# Fitting a nanobody to a bacterial TfoX N-terminal domain-containing protein

The surface this nanobody covers on its target, a bacterial TfoX N-terminal domain-containing protein, is made of strands and loops, with methionines and aromatic rings lying among arginines.

Target sequence: MRPEVVAFLCSLPEVYVRRMFGADCFLVGGRMFAFAYGGYLVLRLPGREYGEALALPGARPFYLRPGVPFGRWVEVPEDMAAADPAFPLARAAYEAVLAEGPQRERRGVRRRRHHPSRI

Starting binder: QVQLVESGGGLVQAGGSLRLSCAASRSTAIILQMGWYRQAPGKQRELVADISIKGSTEYADSVKGRFTIARDNAKNTAYLQMNSLKPEDTAVYYCNALAASEDLYELWGQGTQVTVSS

Co-folded model of the target and the binder:
């Protein structure tokens, strides 16, 4: 991964790095918002930015399993990751995860109770 | 929510062996990676070993050749075989996992004390 992209991600408040599944993974509050793998920066994006990222040359949905896109994760080629659209997108990924809060509070028993109870 | 259930650990003499286990609870989540970190008093938590869902492993230099991590994907359980234990291996060992469900997130176990007496 290009050094300036790594430096940018590591400069974000409370971001930490874990080497997981053969990738450098960028987390905040126990939740991953980015990882670097195979010449790509892979980002978890809000709906608007998800569509914008997919329009970048060589970008595509991330697949955890073949055939089904995994959530709102987008693979952005390394050469595009340092371009202007990529830095705002990387910040958007960070801000979206940060706004959702720490992992253990994210799903909240509240959401599960409203959904499963079938009110 | 996925929970990590840890077992193993305890007191052992130098040169002995222990086996740690860490099981991810039943869930729709896919457990992409499992491993152990350890923390001795007054020190920062450090990676010991991890293993991906595809079986790729990584070890701290200080444990290479002595520790072996393995994984049973059907049970979502990882095992850390610790051989030739030294007093410097004394620490709290924390199971760690990367889980995928609606999102990608990190999980930690409660920790298991390992004490190696000389």
């Amino acid at each position: 991964m290009r050094p300036e992209v790594v430096a940018f991600l590591c400069s974000l408040p409370e971001v930490y790095v874990r080497r997981m599944f053969g990738a450098d993974c960028f987390l905040v509050g126990g939740r991953m918002f980015a990882f670097a793998y195979g010449g790509y920066l892979v980002l978890r994006l809000p709906g608007r930015e998800y569509g914008e990222a997919l329009a970048l040359p060589g970008a595509r949905p991330f697949y955890l399993r073949p055939g089904v896109p995994f959530g709102r994760w987008v693979e952005v080629p390394e050469d595009m990751a340092a371009a202007d659209p990529a830095f705002p997108l990387a910040r958007a990924a960070y801000e979206a995860v940060l706004a959702e809060g720490p992992q253990r509070e994210r799903r909240g028993v509240r959401r599960r109770r409203h959904h499963p109870s079938r009110i | 929510q996925v929970q990590l259930v840890e077992s193993g650990g305890g007191l052992v003499q130098a040169g002995g062996s222990l086996r740690l286990s860490c099981a991810a609870s039943r869930s729709t989540a896919i457990i992409l990676q499992m491993g152990w970190y350890r923390q001795a008093p007054g020190k920062q938590r450090e990676l010991v070993a991890d293993i991906s869902i595809k079986g790729s492993t990584e070890y701290a230099d200080s444990v290479k050749g002595r520790f072996t991590i393995a994984r049973d994907n059907a049970k979502n359980t990882a095992y850390l075989q610790m051989n030739s234990l030294k007093p410097e291996d004394t620490a709290v060992y924390y199971c760690n996992a990367l889980a995928a469900s609606e999102d990608l997130y990190e999980l930690w176990g409660q920790g298991t004390q390992v004490t190696v007496s000389s």

Every structure here, and every gain, loss or tie, is a computational estimate rather than a measurement. Numbering is sequential along each chain, not by an antibody scheme. Each step alters the current lead, the best binder so far.

## Step 1: E58L and L104R

Binder E58, in CDR2, grazes target R19. L104, in CDR3, lies against target M32, F35, F70 and W73, with a backbone hydrogen bond to M32. Briefly: what do E58L and L104R do to binding?

Prediction: They impair it. No reliable pose emerges. A charge in that hydrophobic pocket is a plausible cause, though the replacements are not tested separately.

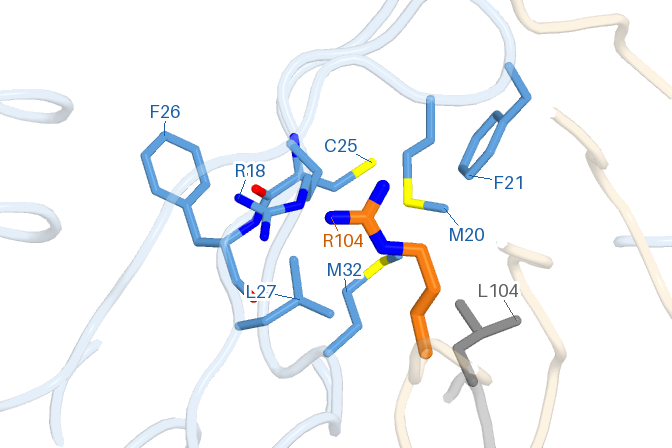
L104R overlaid on the earlier pose near target M20, F21 and M32, with the old side chain gray, the new orange and the target's residues blue. The close-ups each come from a single predicted structure, whose polar contacts are dashed; a bond that most other predictions lack is treated as absent in the text.

## Step 2: Y105G

Binder Y105, in CDR3, rests against target Q103. Is Y105G worth making?

Prediction: Probably not; binding is expected to fall. The complex cannot be placed with confidence. Glycine removes the ring and may loosen the loop.

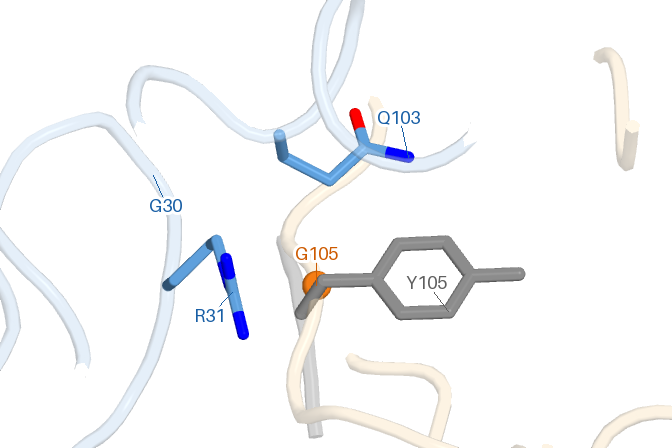
Y105G overlaid on the earlier pose, with target G30, R31 and Q103.

## Step 3: I30V and L32Y

In CDR1, binder I30 touches target R65, and L32 touches target L64. How do I30V and L32Y rate for binding?

Prediction: Harmful, most likely. The binder finds no convincing position. Tyrosine may be too bulky here, but the shorter valine could also contribute.

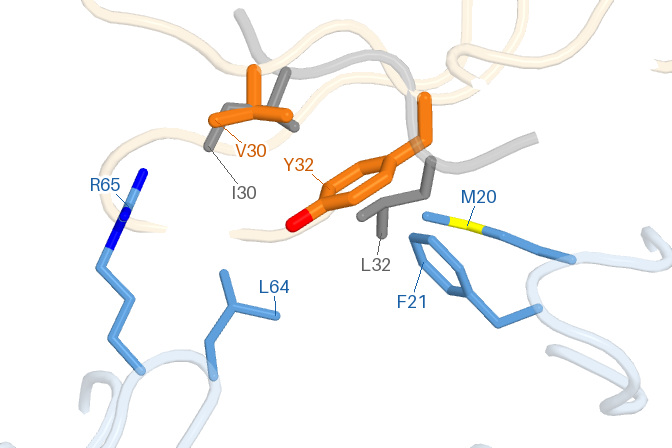
I30V and L32Y with target M20, F21, L64 and R65.

## Step 4: L104M

Binder L104 occupies the pocket of target M32, F35, F70 and W73. How would you describe the impact of L104M on binding?

Prediction: Strongly positive, most likely. The pose shifts, and methionine keeps leucine's contacts while also reaching target F62. Its longer, flexible side chain probably fits better among the rings. This variant becomes the current lead.

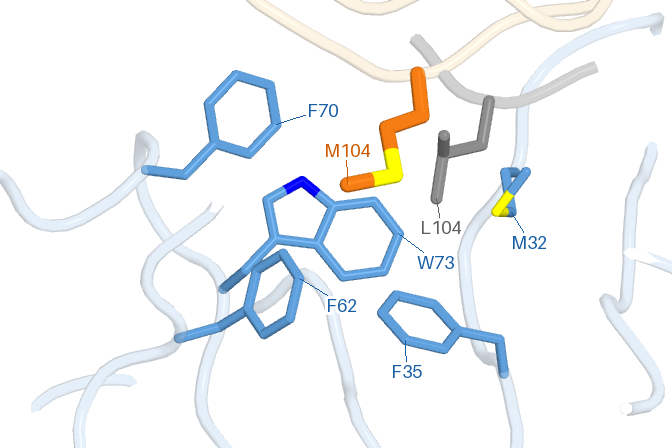
L104M with target M32, F35, F62, F70 and W73.

## Step 5: S101K and Y105W

In CDR3, binder S101 brushes target F70, and Y105 meets target Q103. Would a variant with S101K and Y105W bind better or worse than the current lead?

Prediction: Better, by the computed estimate. K101 still only brushes F70, while W105 spans target R31 and Q103. Binder E102 gains a backbone hydrogen bond to target W73, and binder Q33 loses its bond to target R19. A broader ring against arginine could explain the gain, though neither replacement is isolated. Both are carried forward.

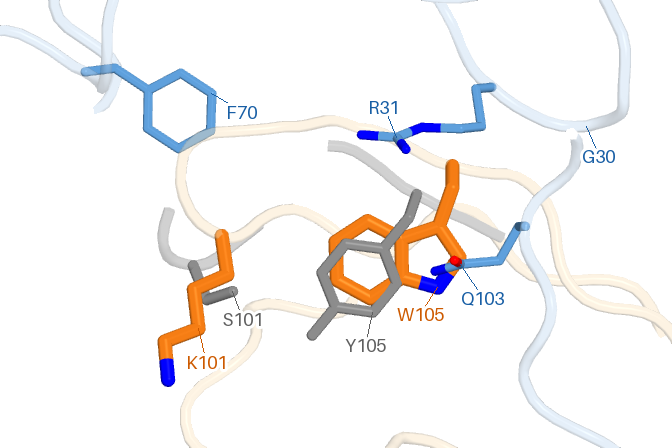
S101K and Y105W with target G30, R31, F70 and Q103.

## Step 6: N96H and L98N

In CDR3, binder N96 skims target M20, while L98 nestles against target M20, F21 and M32. Briefly: N96H with L98N, and binding?

Prediction: The pair impairs it. In a shifted pose, both new residues touch M20, but position 98 loses F21 and M32, and binder E102 loses its bond to target W73. Binder Y37 and E58 gain polar links to target R19, which apparently cannot replace the hydrophobic contact.

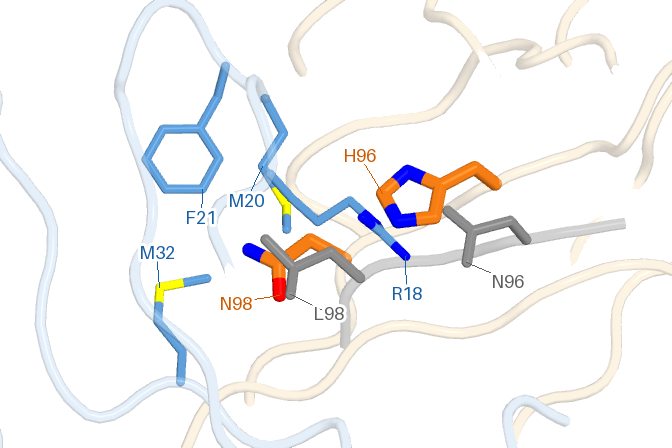
N96H and L98N with target R18, M20, F21 and M32.

## Step 7: L98R and D103W

Binder L98 covers target M20, F21 and M32. D103, also in CDR3, forms salt bridges with target R31 and R44, near the like-charged target E100. Are L98R and D103W worth making?

Prediction: Probably not; a steep fall in binding is expected. No trustworthy pose results. Charge on a hydrophobic patch, bulk between the arginines, or both could be responsible.

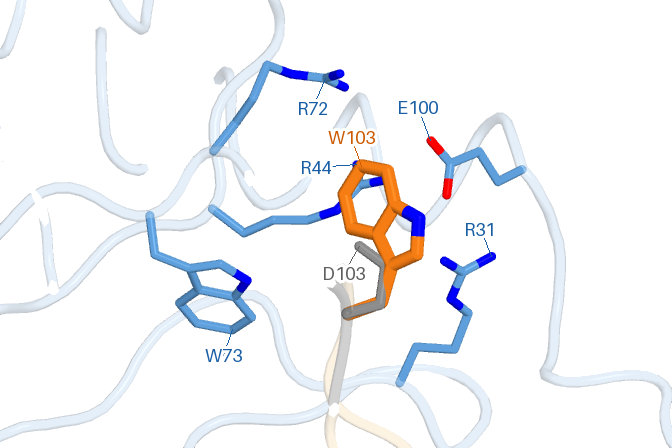
D103W overlaid on the earlier pose, with target R31, R44, W73 and E100.

## Step 8: L107I

Binder L107, in CDR3, makes no lasting contact with the target. How does L107I rate for binding?

Prediction: Neutral, most likely. The pose moves, but isoleucine makes no lasting contact either, which probably explains the tie. The current lead stays.

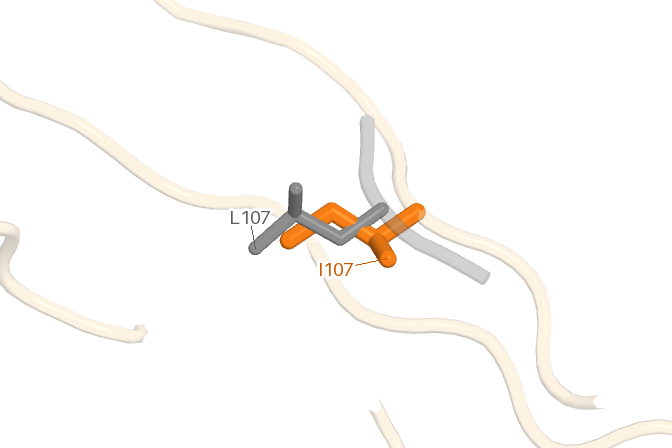
L107I, with no target residue near enough to draw.

## Step 9: M104N and W105L

Binder M104 fills the aromatic pocket by target M32, and W105 lies against target R31 and Q103. What impact do M104N and W105L have on binding?

Prediction: Strongly negative, most likely. The modelled complex is too uncertain to read. Asparagine is short and polar for this pocket, and leucine lacks a broad ring; either could matter.

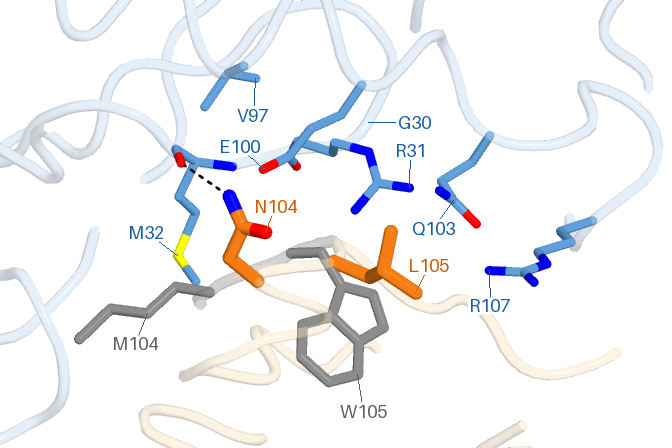
M104N and W105L with target G30, R31, M32 and Q103.

## Step 10: D103I

Binder D103 pairs with target R31 and R44, close to target E100. Would the D103I variant bind better or worse than the current lead?

Prediction: Neither; about the same is expected. Isoleucine touches both arginines without salt bridges. Relief of the repulsion from E100 may offset that loss. The replacement is not kept.

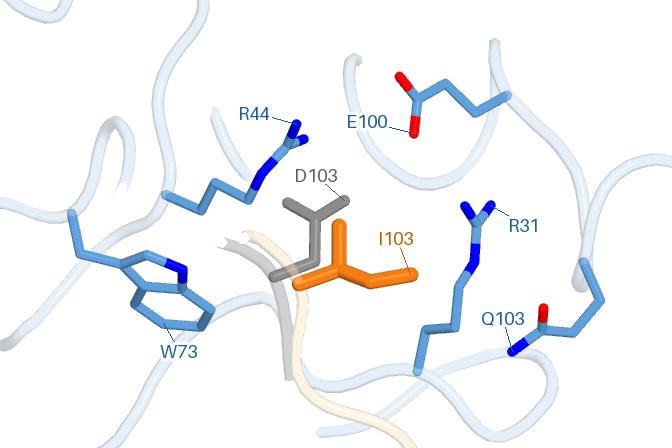
D103I with target R31, R44, W73 and E100.

## Step 11: W105E

Binder W105 leans on target R31 and Q103. Briefly: W105E and binding?

Prediction: It impairs it severely. Glutamate trades those contacts for a salt bridge with target R106. The shifted pose adds contacts with target R18, F62 and R65 but breaks the bond from binder E102 to target W73. The ring seems more valuable than a charge pair.

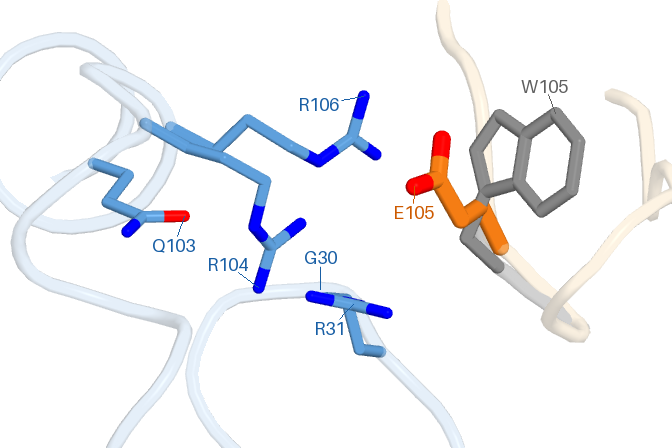
W105E with target R31, Q103, R104 and R106.

## Step 12: E102M and D103Q

Binder E102, in CDR3, hydrogen-bonds through its backbone to target W73, and D103 pairs with target R31 and R44. Are E102M and D103Q worth making?

Prediction: Not for binding; no change is expected. The pose shifts, and the M102 backbone bonds to both R44 and W73. Q103 of the binder touches R44 and hydrogen-bonds to target E100, perhaps compensating for the lost salt bridges. Neither is kept.

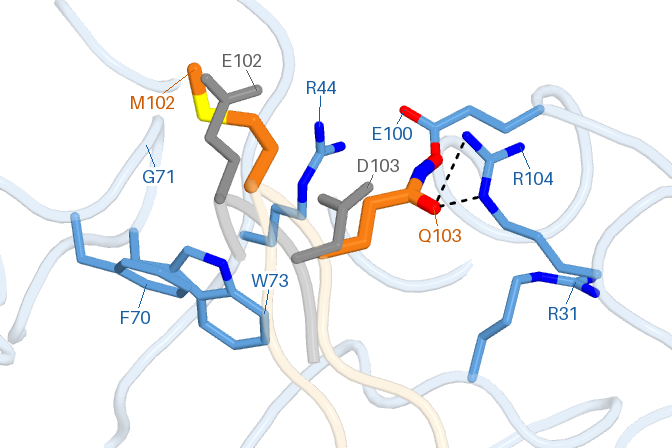
E102M and D103Q with target R31, R44, W73 and E100.

## Step 13: L32F

Binder L32 sits against target L64. How does L32F rate for binding?

Prediction: Very harmful, most likely. Phenylalanine still touches L64, but the binder moves and its E102 loses the bond to target W73. The ring may need more room than this spot offers.

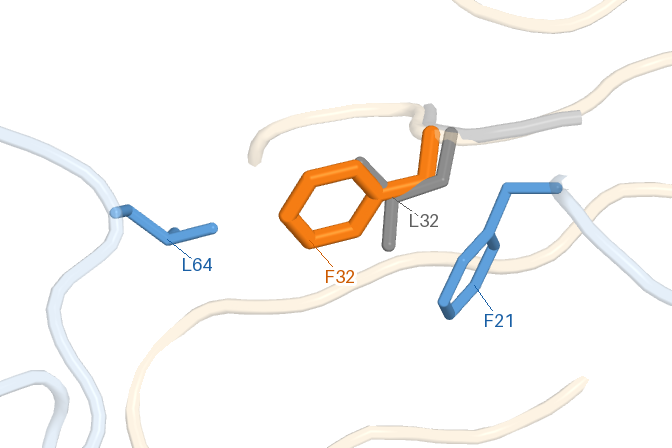
L32F with target F21 and L64.

## Step 14: L98Y

Binder L98 contacts target M20, F21 and M32. How would you describe the impact of L98Y on binding?

Prediction: Strongly negative, most likely. Tyrosine keeps M20 and M32 but exchanges F21 for target R18. As the pose shifts, binder E102 loses its bond to target W73, and binder D103 its salt bridge to target R44. This patch seems to need a compact hydrophobic side chain.

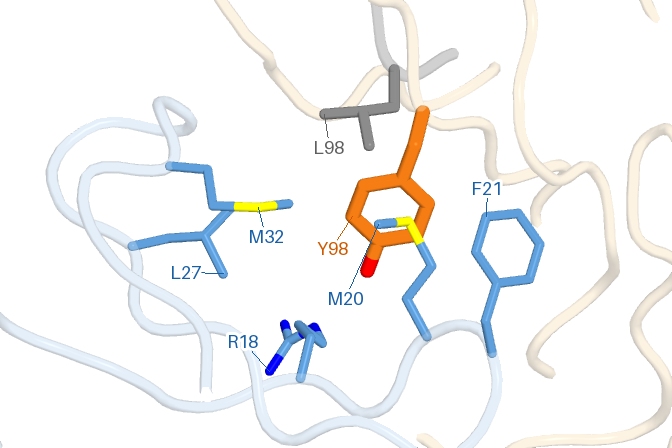
L98Y with target R18, M20, F21 and M32.

## Step 15: L32I and A100S

Binder L32 meets target L64, and A100, in CDR3, meets target F70. Would a variant with L32I and A100S bind better or worse than the current lead?

Prediction: Much worse, as modelled. Both contacts survive, yet the pose shifts, separating binder M104 from target F35 and breaking the bond from binder E102 to target W73. The contacts do not reveal which replacement is responsible.

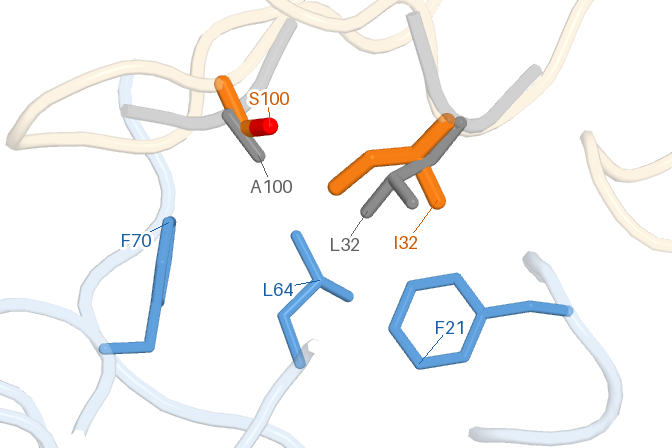
L32I and A100S with target F21, L64 and F70.

## Step 16: Q33T

Binder Q33, in CDR1, touches target M20 and hydrogen-bonds to the backbone of target F21. Briefly: Q33T and binding?

Prediction: It impairs it. In a shifted pose, threonine touches F21 but loses M20 and the hydrogen bond. It is probably too short to span both residues.

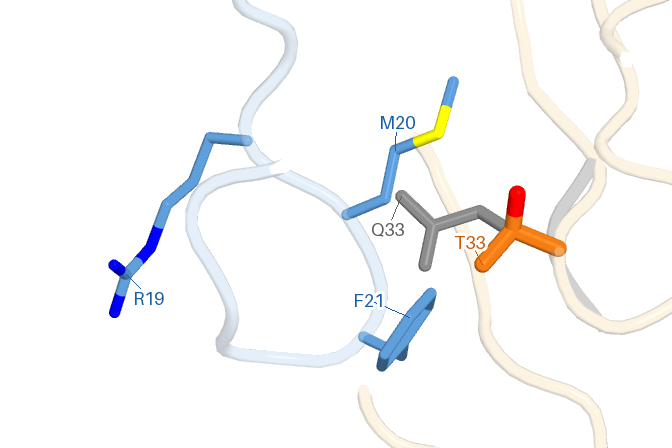
Q33T with target R19, M20 and F21.

## Step 17: Q33Y

Binder Q33 again starts beside target M20, bonded to the backbone of target F21. Is Q33Y worth making?

Prediction: Probably, yes; a gain in binding is expected. Tyrosine gives up the hydrogen bond but lies against both M20 and F21. Covering this hydrophobic pair seems to count for more. Q33Y joins the current lead.

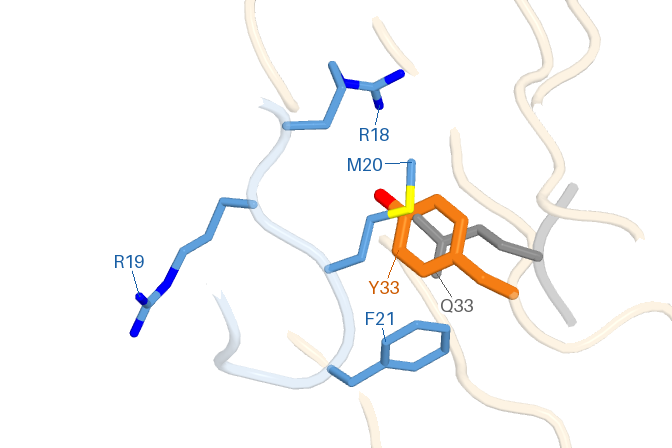
Q33Y with target R18, R19, M20 and F21.

## Step 18: E102D

Binder E102 makes a backbone hydrogen bond to target W73. How does E102D rate for binding?

Prediction: Neutral, most likely. Aspartate's backbone bonds to target R44 instead. With the backbone making the contact, the side chain may matter little. The current lead stays.

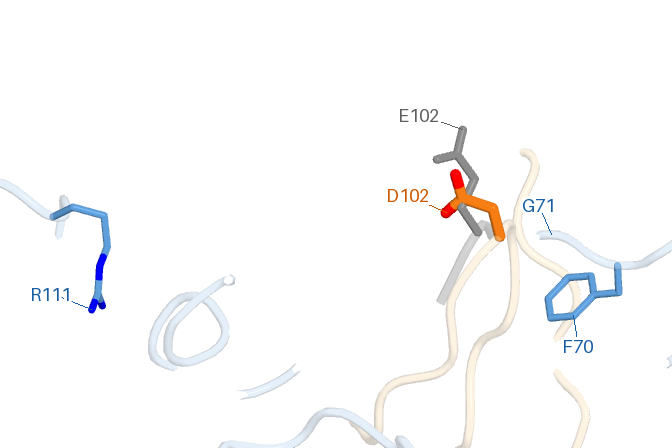
E102D with target F70, G71 and R111.

## The resulting binder

The best design carries Q33Y, S101K, L104M and Y105W. It is predicted to bind far better than the starting nanobody, with moderate confidence in the modelled interface.

Final binder: QVQLVESGGGLVQAGGSLRLSCAASRSTAIILYMGWYRQAPGKQRELVADISIKGSTEYADSVKGRFTIARDNAKNTAYLQMNSLKPEDTAVYYCNALAAKEDMWELWGQGTQVTVSS

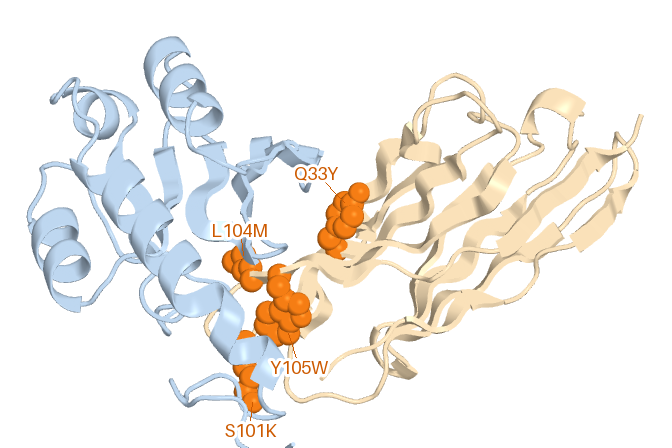
The whole final complex, with the target pale blue, the binder pale orange and side chains that differ from the start as orange spheres.

## What this target wants

The predictions favor well-fitted hydrophobic contact, mostly from CDR3. They favor methionine at binder position 104, among target M32, F35, F70 and W73, and leucine at 98, against target M20, F21 and M32. Broad rings suit binder positions 33, over target M20 and F21, and 105, beside target R31. Leucine remains the choice at binder position 32, next to target L64.

Binder E106 keeps its salt bridge to target R18 and hydrogen bonds to target Y16 and G30, though no step tests their value. Binder positions 102, 103 and 107 tolerate some change, and the salt bridges at 103 appear dispensable.

On the binder, the predictions argue against rings at 32 and 98, a short side chain at 33, and glycine or glutamate at 105. Polar or charged residues at 98 and 104 also look unfavorable, although that evidence comes only from paired replacements.